User: I want to learn what makes a nanobody bind well to this target, a bacterial DUF1569 domain-containing protein. The sequences are below, numbered sequentially from the first residue of each chain, not by an antibody scheme. How does the starting design sit?
Target sequence: MMSLFDDNTKTELVTRLGQLSGDAERQWGKMDPAQTMAHVAVALAAATGDTPAKQSLLGKLLTPFFRKAILGEKPFGKNGPTAPVFVIADGREFGEERSRVVQLIDAFVAAGPEAAGRQPHVFLGAMTGDEWGRLQAKHIDHHLRQFGA
Starting nanobody: QVQLQQSGGGLVQAGGSLRLSCAASGRTDSIFAMGWFRQAPGKEREFVGGIMWKNGITTYADSVRGRFTISRDDAKATVYLQMNSLKPEDTAVYYCATAKYVDVGGGTVLPFIWGQGTQVTVSS

Predicted structure:
């Protein structure tokens, strides 16, 4: 299973991020590449404790039904649910946001699975480091594919 | 639009039972899940239990598992919370809420619609 804590996976995803264009053709969804990078950055920051997270009431209601699907190997469905805190609606600068994503990937990996495992997810609640590593890789891969990368 | 109307609260002695109701009206075909939450004075609102609308599967917070049961009446678009073996620590305002399915740009957001709240008081 793909994990951000696996060096080959991290290298592959960072390489794909470097190849992503700010005007890449969107395959689904409504966010542009810059907004999508900002969205990914918010999710990464939550894993490192840069933006403290607490499981939302929506997460408490829905996680028992969706946890296995979200953390499983199957790719996310197109246009799937996202927590409101992760929705980006304003304009963003692509180069800055992409650089921020790479920086946050490096910080997440450098902190390691034990540090990640101390941070709850805003939707899923308590997480292990392994679960975070898999979720972040799956999430980045999903949004790269959203733009043909 | 969905509206939620709650009923059934009150005062009960410890060990007793109450049944809360939450009737949905309006555009109920958009309901994805319904949940029960509670808020004691000075505390944050907490999850009690929920039910998936389509398949009827339920889930419960550990503190109420085995004592509380969620059911629904499809014809009336109504969910119920049966509360048995009540304890003083169950005293709270109980809220029902619905999550509905919407598409809001690059993702789907499931916003809450809240009922008005129902006071439950469990005396010792």
């Amino acid at each position: 299973m793909m994990s951000l804590f696996d060096d080959n996976t991290k290298t592959e995803l960072v390489t794909r991020l470097g190849q992503l264009s700010g005007d890449a053709e969107r395959q689904w969804g409504k966010m542009d590449p810059a907004q999508t990078m900002a969205h990914v950055a918010v999710a990464l920051a939550a894993a490192t404790g840069d933006t403290p997270a607490k499981q939302s009431l929506l997460g408490k209601l829905l996680t028992p039904f969706f946890r296995k699907a979200i953390l499983g190997e199957k790719p996310f469905g197109k246009n799937g649910p996202t927590a409101p805190v992760f929705v980006i609606a304003d304009g963003r600068e692509f180069g800055e946001e992409r650089s921020r994503v790479v920086q946050l990937i490096d910080a997440f990996v450098a902190a390691g699975p034990e540090a990640a495992g101390r941070q709850p997810h805003v939707f899923l609640g308590a997480m292990t480091g392994d679960e975070w590593g898999r979720l972040q890789a799956k999430h980045i891969d999903h949004h790269l594919r959203q733009f043909g990368a | 639009q969905v509206q939620l109307q709650q009923s059934g609260g009150g005062l009960v002695q410890a060990g007793g039972s109450l049944r809360l109701s939450c009737a949905a009206s309006g555009r109920t075909d958009s309901i994805f899940a319904m949940g029960w939450f509670r808020q004691a004075p000075g505390k944050e609102r907490e999850f009690v239990g929920g039910i998936m609308w389509k398949n009827g599967i339920t889930t419960y917070a550990d503190s109420v598992r085995g004592r509380f049961t969620i059911s629904r009446d499809d014809a009336k678009a109504t969910v119920y919370l049966q509360m048995n073996s009540l304890k003083p620590e169950d005293t709270a305002v109980y809220y029902c809420a619905t999550a509905k399915y919407v598409d809001v740009g690059g993702g789907t957001v499931l916003p809450f619609i809240w009922g008005q709240g129902t006071q439950v008081t469990v005396s010792s």

Advisor: It sits on a largely greasy patch of helix, with a neighbouring loop at one edge. From CDR1, the binder's Phe32 packs on the target's Leu62 and Phe66. From CDR2, Met52 and Ile57 rest on the target's Phe65, and Thr59 touches Pro64 and Phe65. In CDR3, Leu110 and Phe112 cover the target's Leu57, Leu58, Leu61 and Leu62, while Thr108 reaches the loop around Asn79 to Thr82. The framework helps too: Phe37, Arg45 and Trp114 pack on the target's Leu57, Phe47 packs on Lys60 and Leu61, and Glu44 forms a salt bridge with Lys54. All of this is computed, not measured: the structures are predicted, and each edit is judged by how a structure prediction model rates the interface with and without it.

User: Start with CDR3, near that loop. What if a design puts valine in place of Thr108 and threonine in place of Val109?

Advisor: It is about as good a predicted binder as the starting design, so the incumbent stays. Thr108 had a side-chain hydrogen bond to the backbone of the target's Asn79, packing on Pro81, and a backbone-to-backbone hydrogen bond with Thr82. Val108 only grazes this loop, and residue 109 touches it lightly either way. Valine's side chain cannot hydrogen bond, which probably accounts for one lost contact, but the contacts don't explain why the losses cost so little.

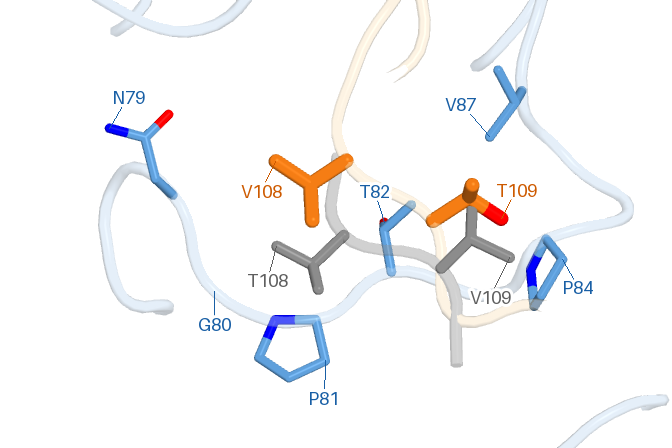
Valine in place of Thr108 and threonine in place of Val109, with the old side chains in gray, the new ones in orange and target residues including Asn79, Pro81 and Thr82 in blue. Here and below, any dashes link polar atoms that lie close in one sampled model; the discussion ignores those that don't recur across predictions.

User: Now take the incumbent with leucine in place of Ala99 and isoleucine in place of Thr108, both in CDR3.

Advisor: This is a better predicted binder and becomes the incumbent. Ala99 only grazed the target's Leu58 and Leu61, whereas Leu99 packs firmly on Leu58, Leu61 and Leu62. Ile108 gives up the side-chain hydrogen bond to Asn79's backbone but keeps Pro81 and the backbone pairing with Thr82. A plausible reason is the extra greasy surface set against a leucine-rich helix, though the two edits came together and their shares can't be separated.

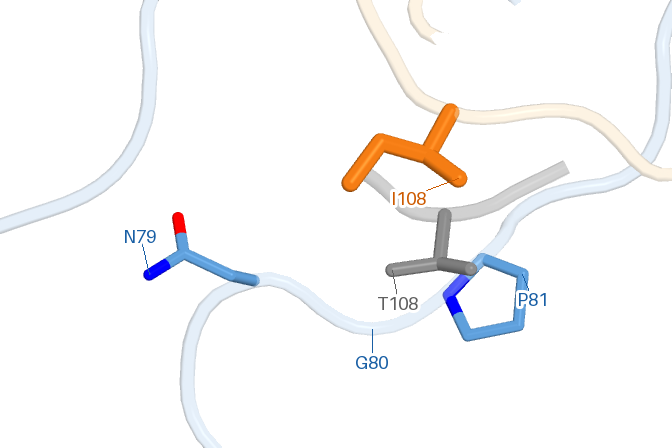
Isoleucine in place of Thr108, near the target's Asn79, Gly80 and Pro81.

User: Next, four edits on that incumbent: lysine in place of Gly50, lysine in place of Ile51, leucine in place of Ile57, all in CDR2, and tryptophan in place of Phe112 in CDR3.

Advisor: It is a far poorer predicted binder, and the incumbent stands. The model no longer settles on a way for this design to sit, so there are no new contacts to read. Before, Gly50 and Ile51 lay lightly against the target's Leu61, with Gly50 also near Phe65; Ile57 packed on Phe65, and Phe112 on Leu57, Leu58 and Leu61. Two positive charges facing a greasy surface are a likely problem, but no single edit can be blamed.

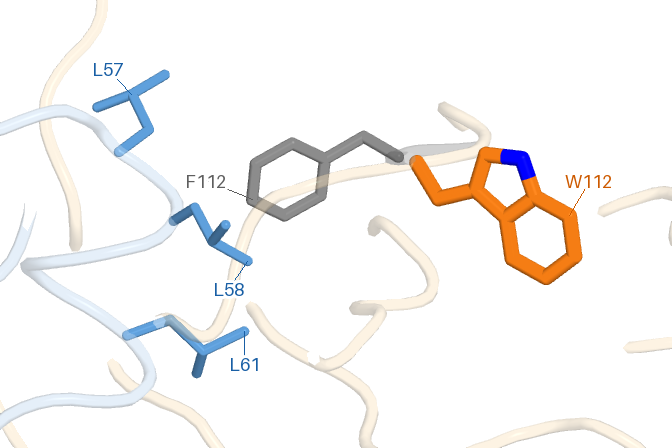
Tryptophan in place of Phe112, laid onto the earlier design's pose beside the target's Leu57, Leu58 and Leu61.

User: What about isoleucine in place of Gly50, arginine in place of Thr59, methionine in place of Ile108 and isoleucine in place of Phe112?

Advisor: That design is also a far poorer predicted binder, and it is set aside. Again no dependable placement emerges. The old Thr59 packed on the target's Pro64 and Phe65, Ile108 on Pro81, and Phe112 on the three leucines at 57, 58 and 61. Isoleucine at 112 stays greasy but loses the aromatic ring, and arginine brings charge to a nonpolar spot. Either could matter, and the contacts can't say which does.

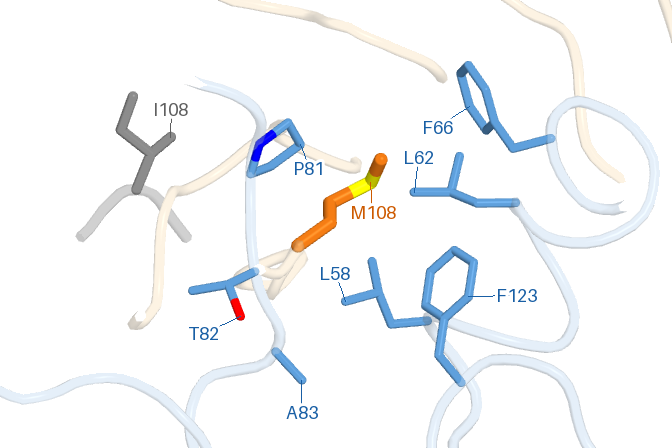
Methionine in place of Ile108, laid onto the earlier design's pose near the target's Pro81, Thr82 and Ala83.

User: Then a smaller change within CDR3: tyrosine in place of Gly105 and leucine in place of Phe112.

Advisor: This one is a far poorer predicted binder, so the incumbent is unchanged. Here there is a pose to read, but it has shifted. Gly105 had only skimmed the target's Lys30; Tyr105 instead packs on Phe76, Gly77, Asn79 and Gly80. Leu112 keeps Leu57 and Leu58 but loses Leu61, and Leu99 loses Leu61 as well. Val109 picks up Leu58. Leucine is smaller than phenylalanine and has no ring, which may weaken the hold on the helix, but Tyr105 arrived with it and may share the cause.

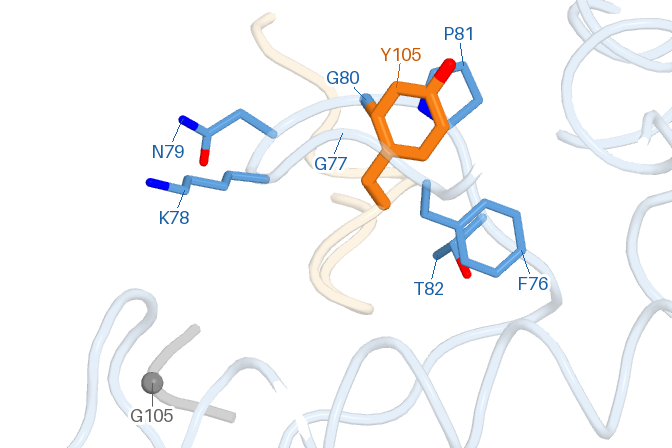
Tyrosine in place of Gly105, with the old binder laid onto the new pose, near the target's Phe76, Gly77, Asn79 and Gly80.

User: Over to CDR2. How does valine in place of Met52 with tyrosine in place of Ile57 do?

Advisor: It is a far poorer predicted binder, and the incumbent holds. The nanobody takes up a different pose. Met52 had packed on the target's Phe65 and Phe66; Val52 keeps only Phe66. Ile57 had packed on Phe65, while Tyr57 ends up on Lys68. Neither residue now covers Phe65, and the shorter valine may be part of the reason, but the pair can't be split.

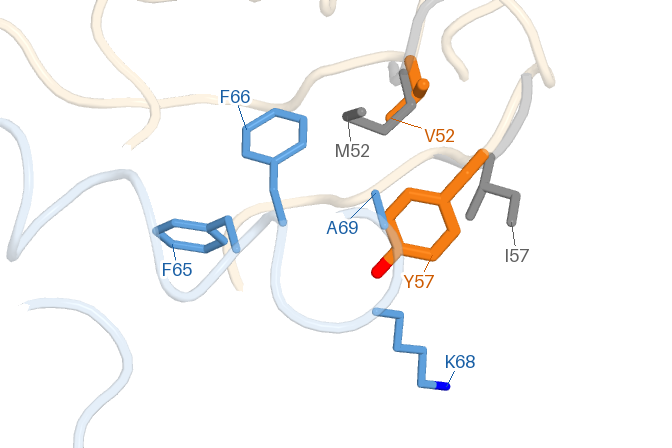
Valine in place of Met52 and tyrosine in place of Ile57, with the old binder laid onto the new pose, near the target's Phe65, Phe66 and Lys68.

User: Consider valine in place of Ala33 in CDR1, aspartate in place of Gly50 and valine in place of Ile57 in CDR2, and valine in place of Gly107 in CDR3.

Advisor: The result is a far poorer predicted binder, and the incumbent stays. The model offers no trustworthy placement. Ala33, Gly50 and Gly107 had each made only light contact, with the target's Leu61 and Leu62, Leu61 and Phe65, and Val87 respectively, while Ile57 packed on Phe65. A negative charge at 50 would face greasy residues, a reasonable suspect among four.

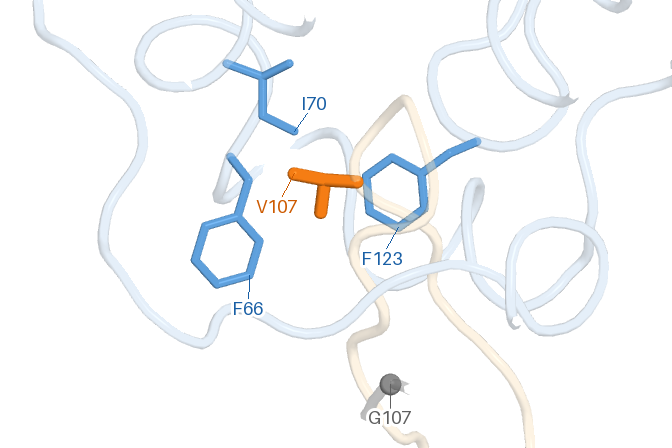
Valine in place of Gly107, laid onto the earlier design's pose near the target's Phe66, Ile70 and Phe123.

User: Suppose the design has proline in place of Ile57 and arginine in place of Gly107.

Advisor: As a predicted binder it is on a par with the incumbent, which therefore remains. Pro57 still packs on the target's Phe65, as Ile57 did, and Arg107 only brushes Val87, as Gly107 did. Proline is also nonpolar, which fits the contact being kept. With so little changed on either side, an even result is unsurprising.

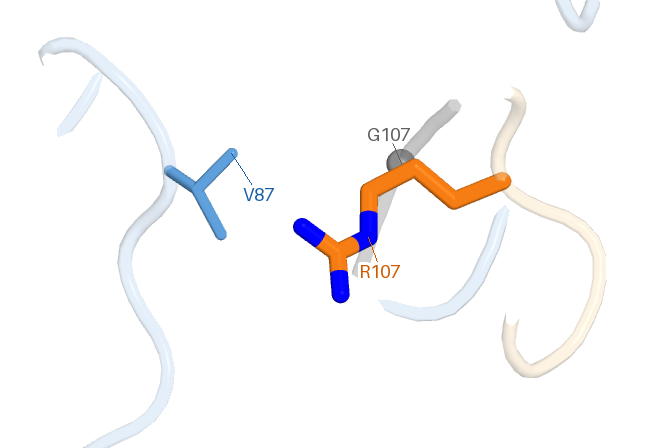
Arginine in place of Gly107, with the old binder laid onto the new pose, near the target's Val87.

User: Now serine in place of Gly50, asparagine in place of Tyr101, methionine in place of Val109 and alanine in place of Leu110.

Advisor: This makes a far poorer predicted binder, and the edits are dropped. No reliable pose comes out. Leu110 had packed on the target's Pro81 and Val109 on Pro84, while Gly50 and Tyr101 made only light contacts. Alanine at 110 removes most of a greasy side chain, which may hurt, though three other edits share the blame.

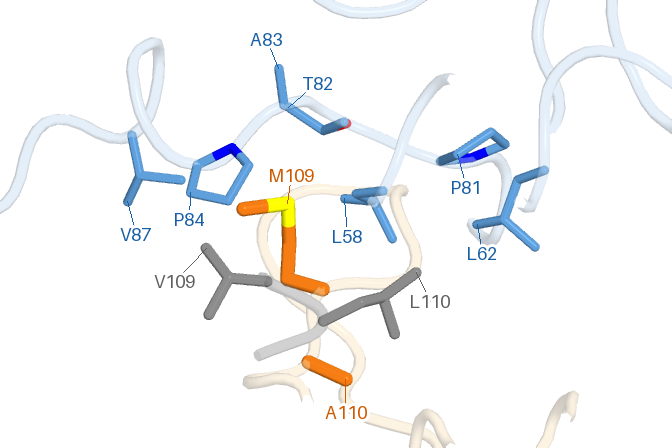
Methionine in place of Val109 and alanine in place of Leu110, near the target's Leu58, Pro81 and Pro84.

User: Next is tryptophan in place of Phe32 in CDR1, with glutamate in place of Asp103, tyrosine in place of Gly105 and arginine in place of Gly107 in CDR3.

Advisor: It is a better predicted binder and takes over as the incumbent. Trp32 keeps the packing on the target's Leu62 and Phe66. Glu103 loses Asp103's salt bridge with Lys30 and merely grazes it. Tyr105 now packs on Lys30, Met31, Gln35, Val87, Ile88 and Ala89 and hydrogen bonds to Gln35. Arg107's side chain hydrogen bonds to His39 and to the backbone of Gly80, and it packs on Thr82 and Val87. The new contacts at 105 and 107 probably outweigh the lost salt bridge. Tyr105 and Arg107 each appeared earlier without these contacts, so the setting matters.

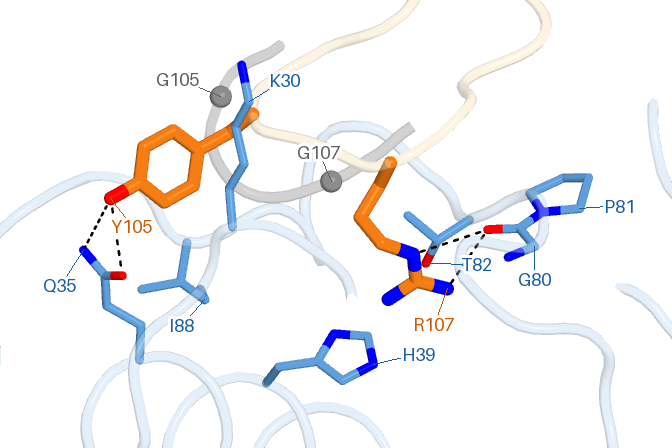
Tyrosine in place of Gly105 and arginine in place of Gly107, near the target's Gln35, His39 and Gly80.

User: On this incumbent, what do histidine in place of Tyr105 and arginine in place of Leu110 do?

Advisor: They give a far poorer predicted binder, so Tyr105 and Leu110 stay. His105 merely skims the target's Asn79, losing the whole set of contacts Tyr105 had. Leu110 had packed on Leu58 and Pro81; Arg110 finds no steady partner. Arg107 also loses Gly80's backbone and Thr82, and Val104 loses Val87, while Phe112 gains Leu61. A charged side chain suits a greasy spot badly, which may explain part of the drop.

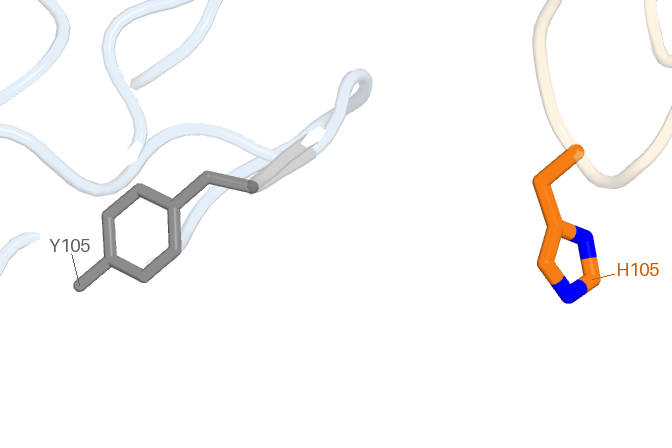
Histidine in place of Tyr105, with the old binder laid onto the new pose and no target residue close enough to be drawn.

User: And tryptophan in place of Arg107 together with leucine in place of Phe112?

Advisor: That is a far poorer predicted binder, and the incumbent keeps both residues. Trp107 packs on the target's Met31, His39, Thr82, Val87 and His143, but Arg107's hydrogen bonds to His39 and Gly80's backbone are gone. Leu112 still packs on Leu57 and Leu58. Val104 loses Val87 and Tyr105 loses Met31. The lost polar contacts may matter more than the added packing, but Leu112 could contribute too.

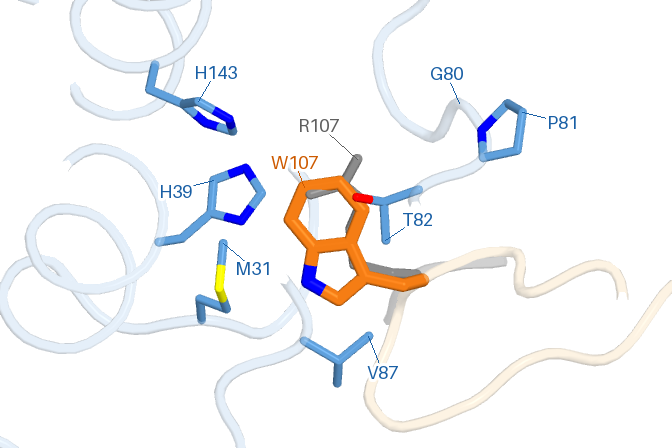
Tryptophan in place of Arg107, near the target's Met31, His39, Thr82, Val87 and His143.

User: Try leucine in place of Met34 in CDR1, valine in place of Ile51 in CDR2, and histidine in place of Tyr105 with isoleucine in place of Leu110 in CDR3.

Advisor: It is a poorer predicted binder, plainly so, and the incumbent is kept. Residues 34 and 51 graze the target's Leu61 and Phe65 just as before. His105 holds only Val87 and Ala89, without the hydrogen bond to Gln35. Ile110 keeps Pro81 but loses Leu58, and Arg107 loses its hydrogen bond to Gly80's backbone. Histidine's smaller ring probably covers less of this surface, though the edit at 110 may also count.

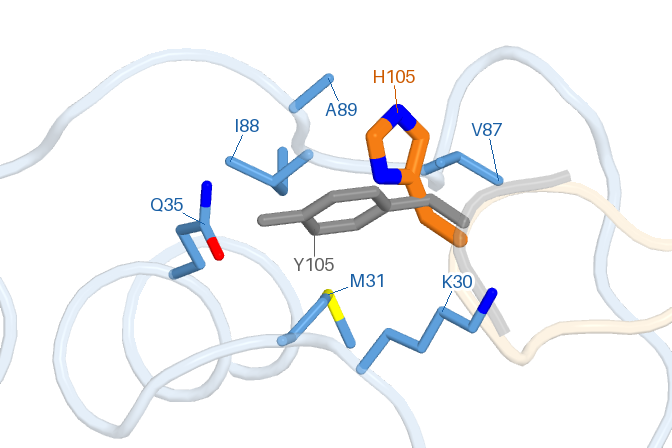
Histidine in place of Tyr105, near the target's Lys30, Met31, Gln35, Val87, Ile88 and Ala89.

User: What if CDR3 carries glycine in place of Tyr105, glycine in place of Arg107, threonine in place of Ile108 and threonine in place of Val109?

Advisor: This is a far poorer predicted binder, and none of it is carried forward. The model commits to no pose. Both glycines lack the side chains that reached the target's Gln35 and His39, and the threonines replace greasier residues that packed on Pro81 and Pro84. Losing the contacts at 105 and 107 is a natural explanation, but the four edits can't be told apart.

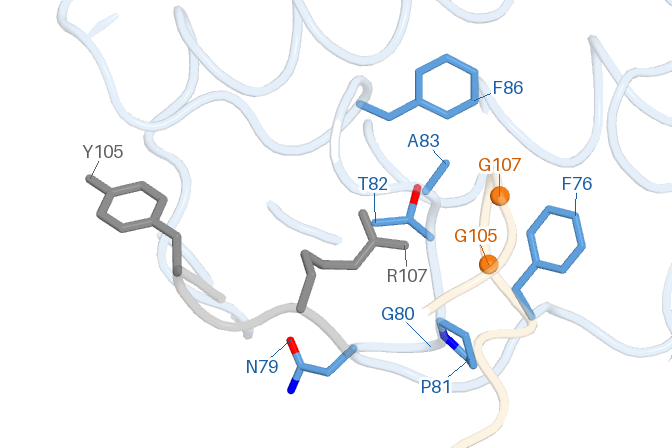
Glycine in place of Tyr105 and of Arg107, laid onto the earlier design's pose near the target's Asn79, Gly80, Pro81 and Thr82.

User: And isoleucine in place of Trp32, isoleucine in place of Gly50, leucine in place of Arg107 and tyrosine in place of Phe112?

Advisor: The design is a far poorer predicted binder, and the incumbent stands. Once more there is no confident placement. Trp32 had packed on the target's Leu62 and Phe66, and Phe112 on Leu57 and Leu58. Leucine cannot make the side-chain hydrogen bonds Arg107 made to His39 and Gly80's backbone, a likely loss, but one of several possible ones.

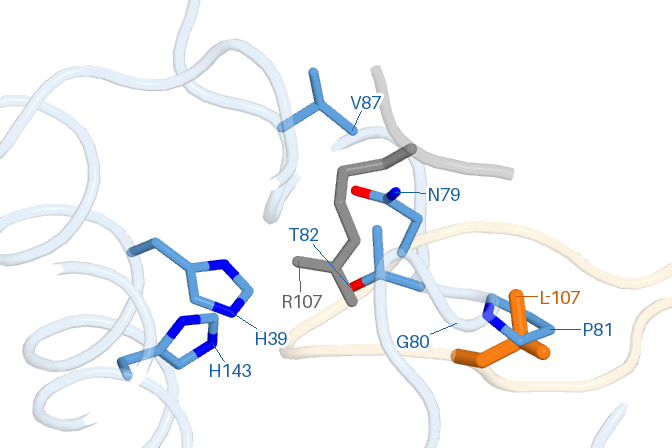
Leucine in place of Arg107, laid onto the earlier design's pose near the target's His39, Gly80, Thr82 and Val87.

User: So which design comes out on top, and what does this target want from a binder?

Advisor: The best is the incumbent with Leu99, Ile108, Trp32, Glu103, Tyr105 and Arg107, a far better predicted binder than the starting design.
Best design: QVQLQQSGGGLVQAGGSLRLSCAASGRTDSIWAMGWFRQAPGKEREFVGGIMWKNGITTYADSVRGRFTISRDDAKATVYLQMNSLKPEDTAVYYCATLKYVEVYGRIVLPFIWGQGTQVTVSS

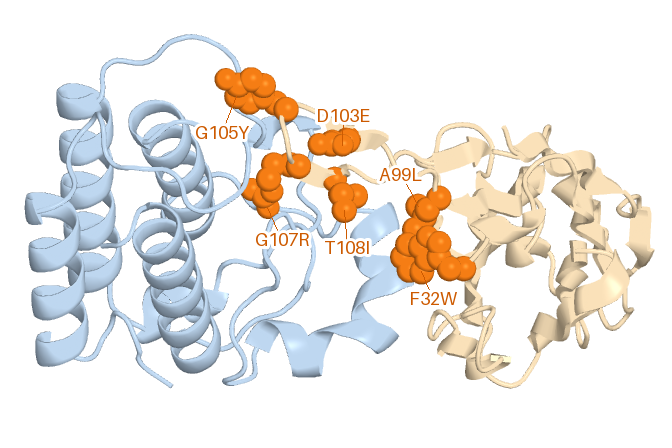
The whole final complex, with the target in pale blue, the binder in pale orange and the side chains that differ from the start as orange spheres.

Advisor: The predictions favor greasy side chains over the target's helix: Trp32 on Leu62 and Phe66, Leu99 on Leu58, Leu61 and Leu62, and Phe112 on Leu57 and Leu58. Every replacement at 112, whether tryptophan, isoleucine, leucine or tyrosine, sits in a far poorer design, always with company, so keeping phenylalanine is the cautious choice. Leu110 looks similar: alanine, arginine and isoleucine all appear in poorer designs.

In CDR2, the binder's Met52, Ile57 and Thr59 cover the target's Phe65. Proline at 57 is tolerated in the one design that has it, while leucine, tyrosine and valine appear only in far poorer ones. Gly50 is best left alone, since lysine, isoleucine, aspartate and serine all come with a lost pose, though never as lone edits.

At the loop edge, the best design pairs an aromatic Tyr105, reaching Gln35, with a charged Arg107, reaching His39 and Gly80's backbone. Neither helped in its earlier setting, so they seem to depend on their surroundings. Ile108 suits Pro81, but valine there was neutral in the starting design. The framework contacts, including Glu44 with Lys54, were never varied, so their worth is untested.

What to avoid, then, is charge facing the greasy helix, shrinking the side chains that cover it, and trading away Tyr105 or Arg107 once they are in place. Most edits came in groups, so these are leanings, and whether any of these designs truly binds remains unknown.